Designing a minibinder for a SWIM-type domain-containing protein

The target is a SWIM-type domain-containing protein from Orbiculariae.

Target sequence: MNFIIEETIAQLVENIRSEYQENENLSEGTLSMLSYLFDFTATQALDLVDHRCVSHIVSPSGRELYKVQRNTSEFHICLKNSNYCTCPSFIFHVLKKEQFMCKHKLAVILSSAMGLCKEVQYSDETVTLMLVGE

Starting binder sequence: NKKKIKKFPFFGEREVVIFFILTLLKQLFEAEGEENAEEEAEKYEEKIEKMSDKELFKLLEDLIKEAKEAEKQ

In silico complex, binder last:
Amino acid sequence: MNFIIEETIAQLVENIRSEYQENENLSEGTLSMLSYLFDFTATQALDLVDHRCVSHIVSPSGRELYKVQRNTSEFHICLKNSNYCTCPSFIFHVLKKEQFMCKHKLAVILSSAMGLCKEVQYSDETVTLMLVGE
Amino acid sequence: NKKKIKKFPFFGEREVVIFFILTLLKQLFEAEGEENAEEEAEKYEEKIEKMSDKELFKLLEDLIKEAKEAEKQ
Repeated sequence: MNFIIEETIAQLVENIRSEYQENENLSEGTLSMLSYLFDFTATQALDLVDHRCVSHIVSPSGRELYKVQRNTSEFHICLKNSNYCTCPSFIFHVLKKEQFMCKHKLAVILSSAMGLCKEVQYSDETVTLMLVGE
Repeated sequence: NKKKIKKFPFFGEREVVIFFILTLLKQLFEAEGEENAEEEAEKYEEKIEKMSDKELFKLLEDLIKEAKEAEKQ
């Protein structure tokens, strides 16, 4: 039982990278794939992408994480190499295998593939504090 | 404008859908233990290319649902 959905997501992300690099747009087929794979989570993630809510944060030592923030009062932290997110959906739905990832992680993946992340540097100490909850 | 979704001639809506349908068929055949999964999937290529857009999108949706069910096991 190999990783059909996980591999399909990986292939879709590479298609999105190429498609957006060439056209600065996503085809109806690509959007349908996102909807079929992620249901309403795809709509929520695309809204975050459209509003440029994703920051890619890198420290001098090369540590990295992603911050997803729609407004000044709340943000969530996502990791590059896992589906972890500080949001409630990770604990209540993703860990229970009810969805593959939350809207914040999906927005990170999509923004990164499309080259739409805000690029930000923080100190190693600041990045560590963000990882452990401030 | 970078945010807008458009149909683009470079990839074509049908080509993306057909690509994922064939890829999913191969992967589902492999998951079922088919020794010649690629050859099995290729048997459907001509039929898939003759389908209407509506039929293609429905097939894609159904294949993704099937793959999700396979992953739950």

All structures and outcomes here are computed predictions, not measurements.

Q: The binder's Glu13, in its first helix, lies against the target's similarly charged Glu28. What happens with valine in place of Glu13?

A: The candidate scores far below the starting design, which stays the current lead. No reliable binding pose emerges. Removing a charge repulsion might seem helpful, and the contacts do not explain the loss.

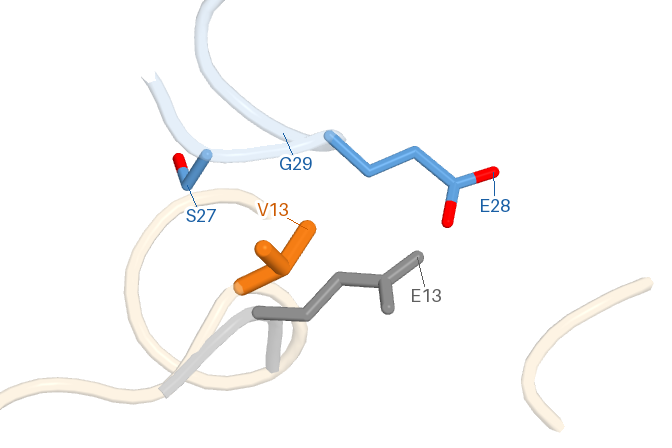
Valine in place of Glu13 near the target's Ser27, Glu28 and Gly29, with the old side chain gray, the new one orange and target residues blue. Only one of the repeated predictions is pictured each time, with dashes for its possible hydrogen bonds; the description keeps to bonds found in a majority of the models.

Q: In the binder's opening loop, Lys6 grazes the target's Asn25 and Phe10 has no stable contact. What about threonine in place of Lys6 and histidine in place of Phe10?

A: Predicted affinity falls sharply. The binder's placement becomes uncertain, and neither change can be singled out.

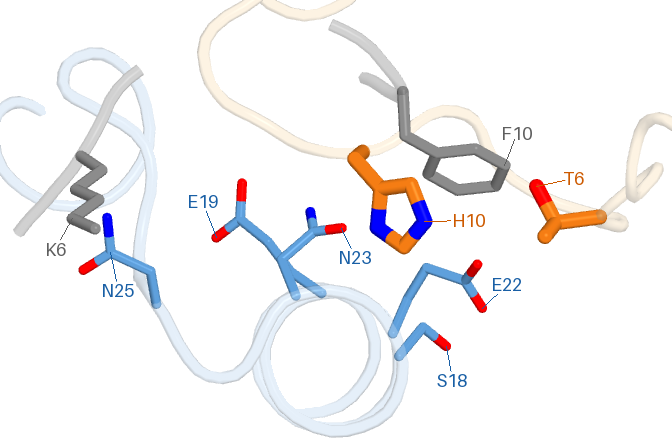
Threonine at 6 and histidine at 10, with the target's Ser18, Glu19, Glu22, Asn23 and Asn25.

Q: The binder's Gly12, in the same loop, has no lasting target contact. How does serine in place of Gly12 fare?

A: It scores far below the current lead, with no dependable pose. Glycine may allow a backbone turn that serine resists.

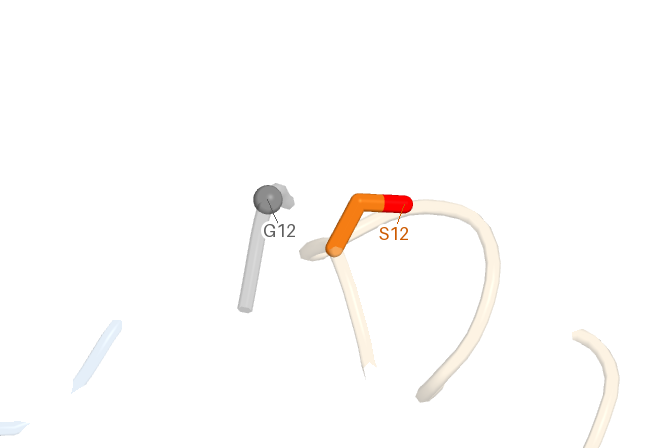
Serine in place of Gly12, with no target residue close enough to show.

Q: The binder's Phe19, in the first helix, makes no consistent contact, while Ile64, in the third, touches the target's Met33, Tyr36 and Leu37. What follows from tryptophan in place of Phe19 and methionine in place of Ile64?

A: Predicted affinity increases, and this becomes the current lead. Trp19 reaches the target's Gln11 and Leu12, while Met64 trades Met33 for Ile5. The binder shifts, bringing its Phe20 to Leu37 and its Thr23 to Thr8 and Gln11, while its Glu13 and Phe57 leave Glu28. The larger ring and flexible methionine may together fit the surface better.

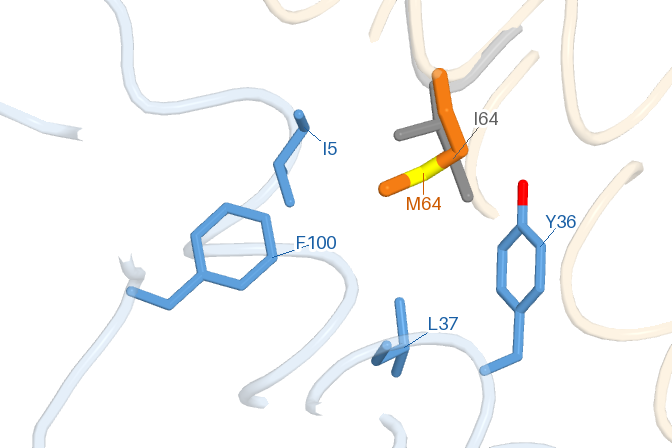
Methionine in place of Ile64, with the target's Ile5, Tyr36, Leu37 and Phe100.

Q: The binder's loop residue Phe8 now rests on the target's Leu12 and Asn15. What does glycine in place of Phe8 do?

A: It is predicted to strengthen binding and is carried forward. Gly8 holds no regular contact, so the contacts do not explain the gain. Perhaps a more flexible loop lets the helices settle.

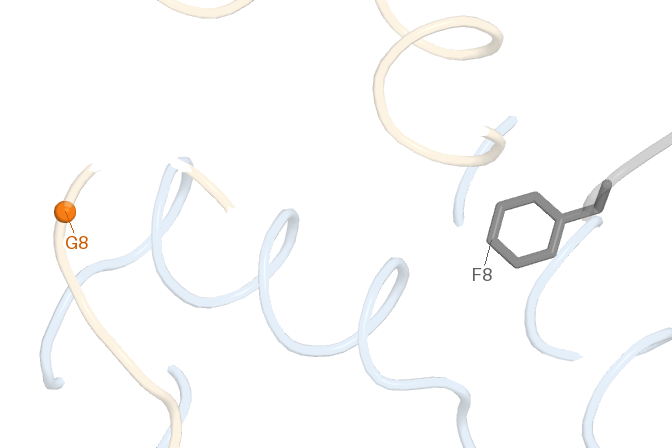
Glycine in place of Phe8, with no target residue near enough to draw.

Q: The binder's Leu24, in the first helix, touches the target's Thr8. What about phenylalanine in place of Leu24?

A: Predicted affinity is much lower, and no trustworthy pose is found. The rigid ring may fit poorly in leucine's space.

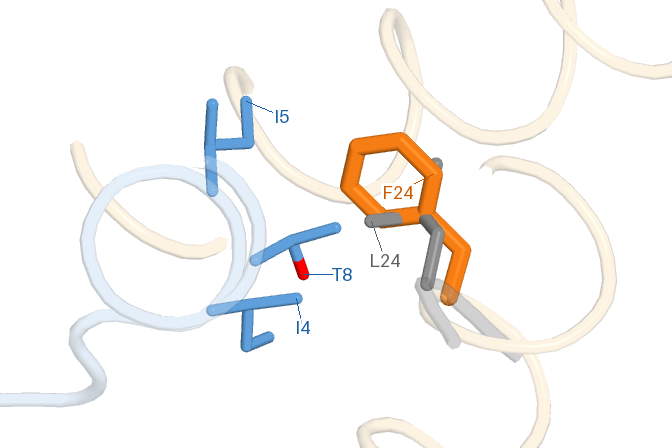
Phenylalanine in place of Leu24, with the target's Ile4, Ile5 and Thr8.

Q: The binder's Phe10 still lacks a stable contact, and its Thr23, in the first helix, meets the target's Thr8 and Gln11. How do methionine in place of Phe10 and asparagine in place of Thr23 fare?

A: The pair scores below the current lead. Met10 only brushes the target's Glu19, and Asn23 keeps little contact with Thr8 and Gln11. Asparagine may fit less well, though either change could be responsible.

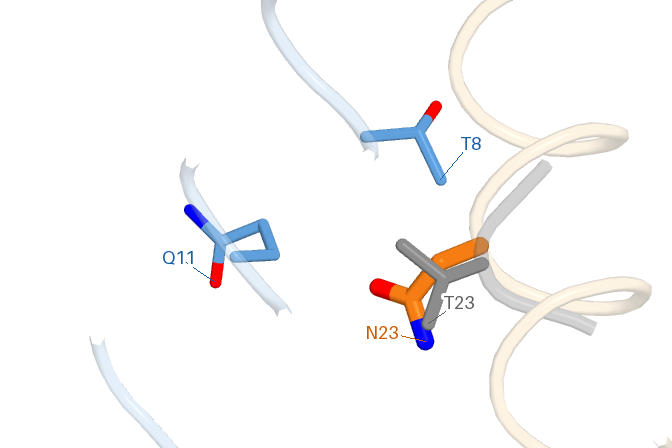
Asparagine in place of Thr23, with the target's Thr8 and Gln11.

Q: The binder's Val16, in the first helix, sits against the target's Gly29 and Met33. What happens with leucine in place of Val16, plus histidine in place of Thr23, beside Thr8 and Gln11?

A: Predicted affinity decreases greatly, and the pose becomes unreliable. Both side chains grow, so crowding at either site is plausible.

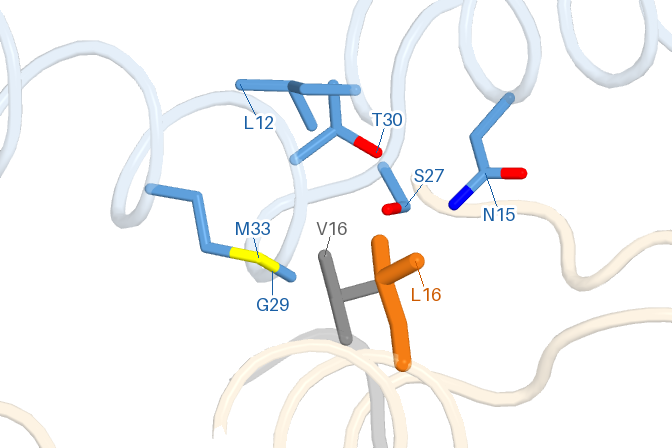
Leucine in place of Val16, with target residues including Gly29, Thr30 and Met33.

Q: The binder's loop residue Lys7 forms a salt bridge with the target's Asp39, and its Leu24 touches Thr8. What about asparagine in place of Lys7 and histidine in place of Leu24?

A: The candidate scores far below the current lead and has no convincing pose. Losing the positive charge or putting a polar ring near hydrophobic residues could each be costly.

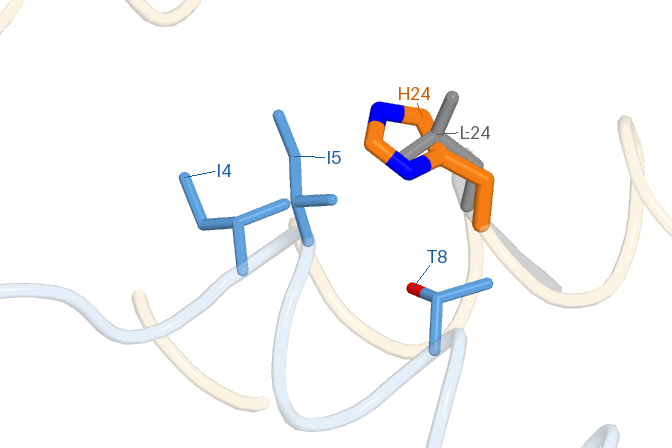
Histidine in place of Leu24, with the target's Ile4, Ile5 and Thr8.

Q: The binder's Glu71, in the third helix, lies along the target's Asn2, Phe3, Ile4 and Ile5, hydrogen bonding to the isoleucines' backbone. What follows from aspartate in place of Glu71, with valine in place of Leu24, beside Thr8?

A: The pair is predicted to weaken binding considerably. Asp71 keeps the hydrogen bonds but loses its packing against Asn2 and Ile5, and Val24 scarcely reaches Thr8. Either shorter side chain may leave a gap.

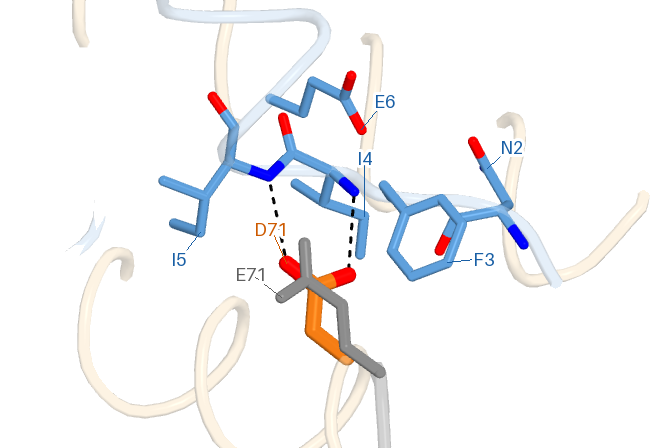
Aspartate in place of Glu71, with the target's Asn2 through Glu6.

Q: The binder's Lys2, in the loop, has no lasting contact, while Phe20, in the first helix, touches the target's Thr8, Met33 and Leu37. How do arginine in place of Lys2 and tyrosine in place of Phe20 fare?

A: Predicted affinity is far lower, with no dependable pose. Burying a hydroxyl in a largely hydrophobic patch is the likelier cause, though it is not tested alone.

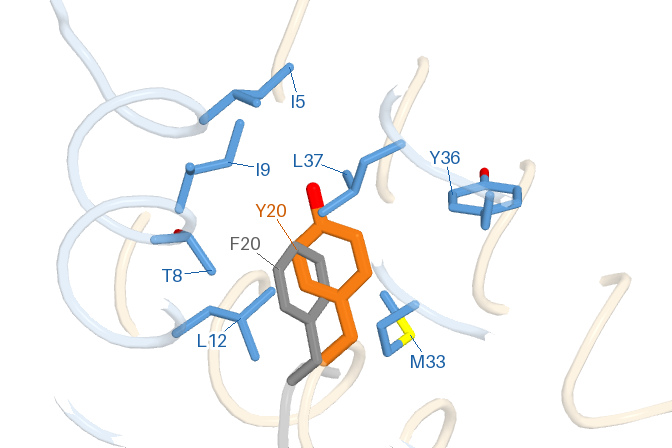
Tyrosine in place of Phe20, with target residues including Thr8, Met33 and Leu37.

Q: The binder's loop residue Phe11 makes a backbone hydrogen bond to the target's Ser32, and Gln27, in the first helix, touches Ile4 and Glu7. What about glycine in place of Phe11 and asparagine in place of Gln27?

A: The pair scores above the current lead and replaces it. Gly11 only skims the target's Ser27, Glu28 and Gly29. Asn27 stays against Glu7 and forms hydrogen bonds to Thr8 and Gln11. The shorter amide seems well placed, but the loop change may contribute too.

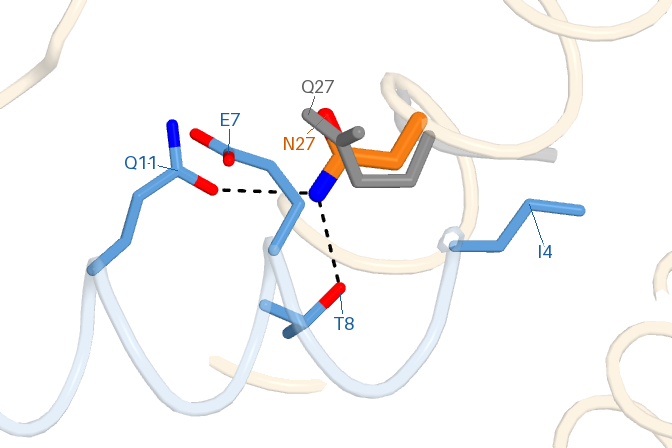
Asparagine in place of Gln27, with the target's Ile4, Glu7, Thr8 and Gln11.

Q: The binder's Met64 now rests on the target's Ile5. What happens with isoleucine in place of Met64, restoring the original residue?

A: Predicted affinity drops steeply. Ile64 touches Tyr36 instead of Ile5, and the binder's Phe57 also meets Tyr36. This isolated change suggests that methionine's unbranched reach toward Ile5 matters.

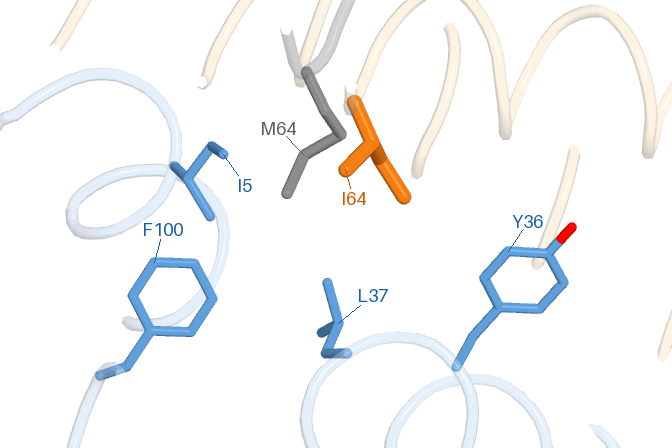
Isoleucine in place of Met64, with the target's Ile5, Tyr36, Leu37 and Phe100.

Q: The binder's Thr23 still meets the target's Thr8 and Gln11. What does aspartate in place of Thr23 do?

A: It is predicted to weaken binding. Asp23 keeps both partners and the binder's Phe10 gains Leu12 and Asn15, but its Glu30 nears the target's Glu7. That repulsion, or partly burying aspartate's charge, may account for the loss.

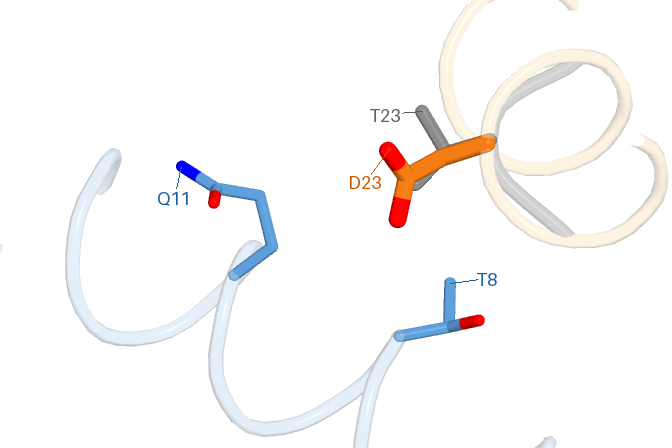
Aspartate in place of Thr23, with the target's Thr8 and Gln11.

Q: The binder's loop residue Lys6 now has no regular target contact. What about alanine in place of Lys6?

A: Predicted affinity is about the same, and the current lead stays. Ala6 makes no lasting contact either, so this side chain probably matters little here.

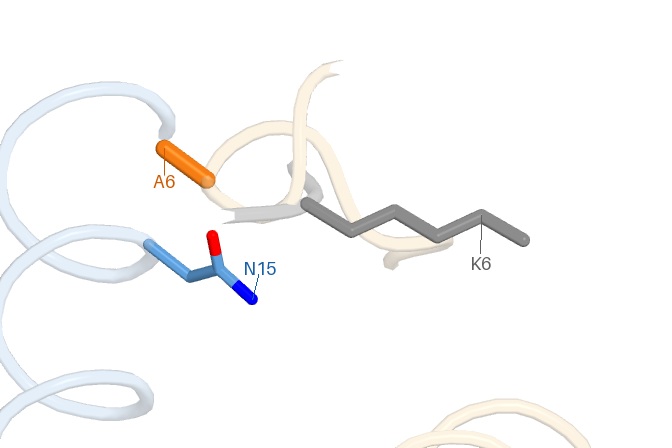
Alanine in place of Lys6, with the target's Asn15.

Q: The binder's Ala70, in the third helix, makes a backbone hydrogen bond to the target's Asn2. How does valine in place of Ala70 fare with alanine in place of Thr23, beside Thr8 and Gln11?

A: The candidate scores about level with the current lead and is not kept. Ala23 makes only faint contact, while Val70 exchanges the hydrogen bond for contact with the target's Ile4. Both changes may be harmless, or they may cancel.

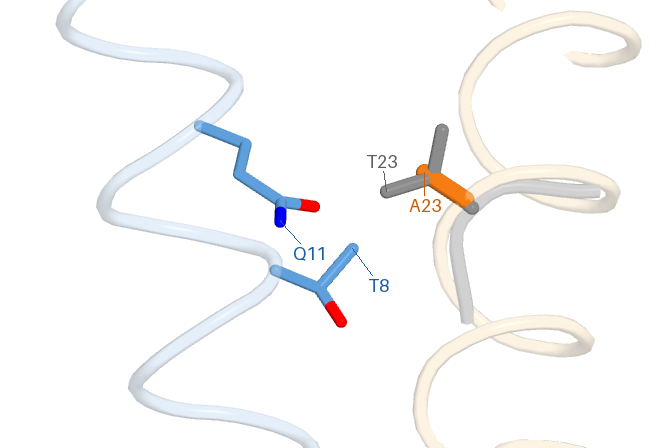
Alanine in place of Thr23, with the target's Thr8 and Gln11.

Q: The binder's Leu60, in the third helix, lies against the target's Tyr36. What follows from glutamate in place of Leu60, again with valine in place of Ala70, beside Asn2?

A: Predicted affinity is much lower. Glu60 still touches Tyr36, and Val70 again meets Ile4. Since valine was tolerated in the previous pair, the charge on a hydrophobic surface is the likelier cause.

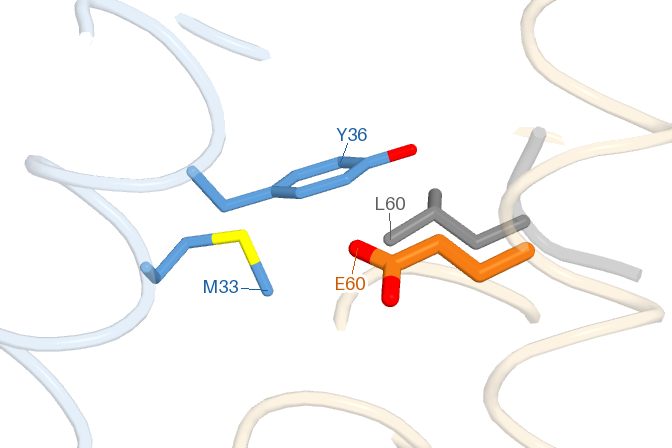
Glutamate in place of Leu60, with the target's Met33 and Tyr36.

The best design carries Gly8, Gly11, Trp19, Asn27 and Met64. It scores far above the start, and its interface is predicted with confidence.

Final binder sequence: NKKKIKKGPFGGEREVVIWFILTLLKNLFEAEGEENAEEEAEKYEEKIEKMSDKELFKLLEDLMKEAKEAEKQ

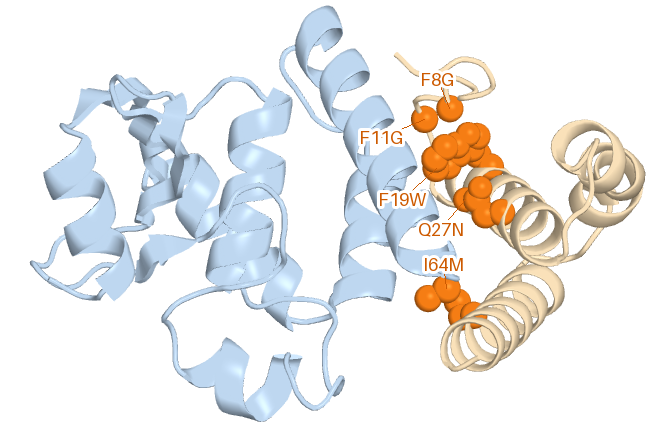
The whole final complex, with the target pale blue, the binder pale orange and the side chains that differ from the start as orange spheres.

The predictions favor hydrophobic side chains of closely matched shape against this target. On the binder's first helix, Val16 covers the target's Gly29 and Met33, Trp19 lies over Gln11, Leu12 and Asn15, Phe20 spans Thr8, Met33 and Leu37, and Leu24 meets Thr8. On the third helix, Leu60 covers Tyr36, and the long, flexible Met64 reaches Ile5.

Among polar contacts, they favor the binder's Asn27 bonding to the target's Thr8 and Gln11, and its Glu71 reaching the backbone of Ile4 and Ile5. Binder position 23 appears to suit a small, uncharged residue, and the loop does well with glycine at 8, 11 and 12.

The predictions argue against valine at binder position 13, serine at 12, aspartate at 23, phenylalanine at 24 and isoleucine at 64. With less certainty, because these changes came in pairs, they also discourage more bulk at 16, a hydroxyl at 20, a charge at 60 and shorter side chains at 24 or 71.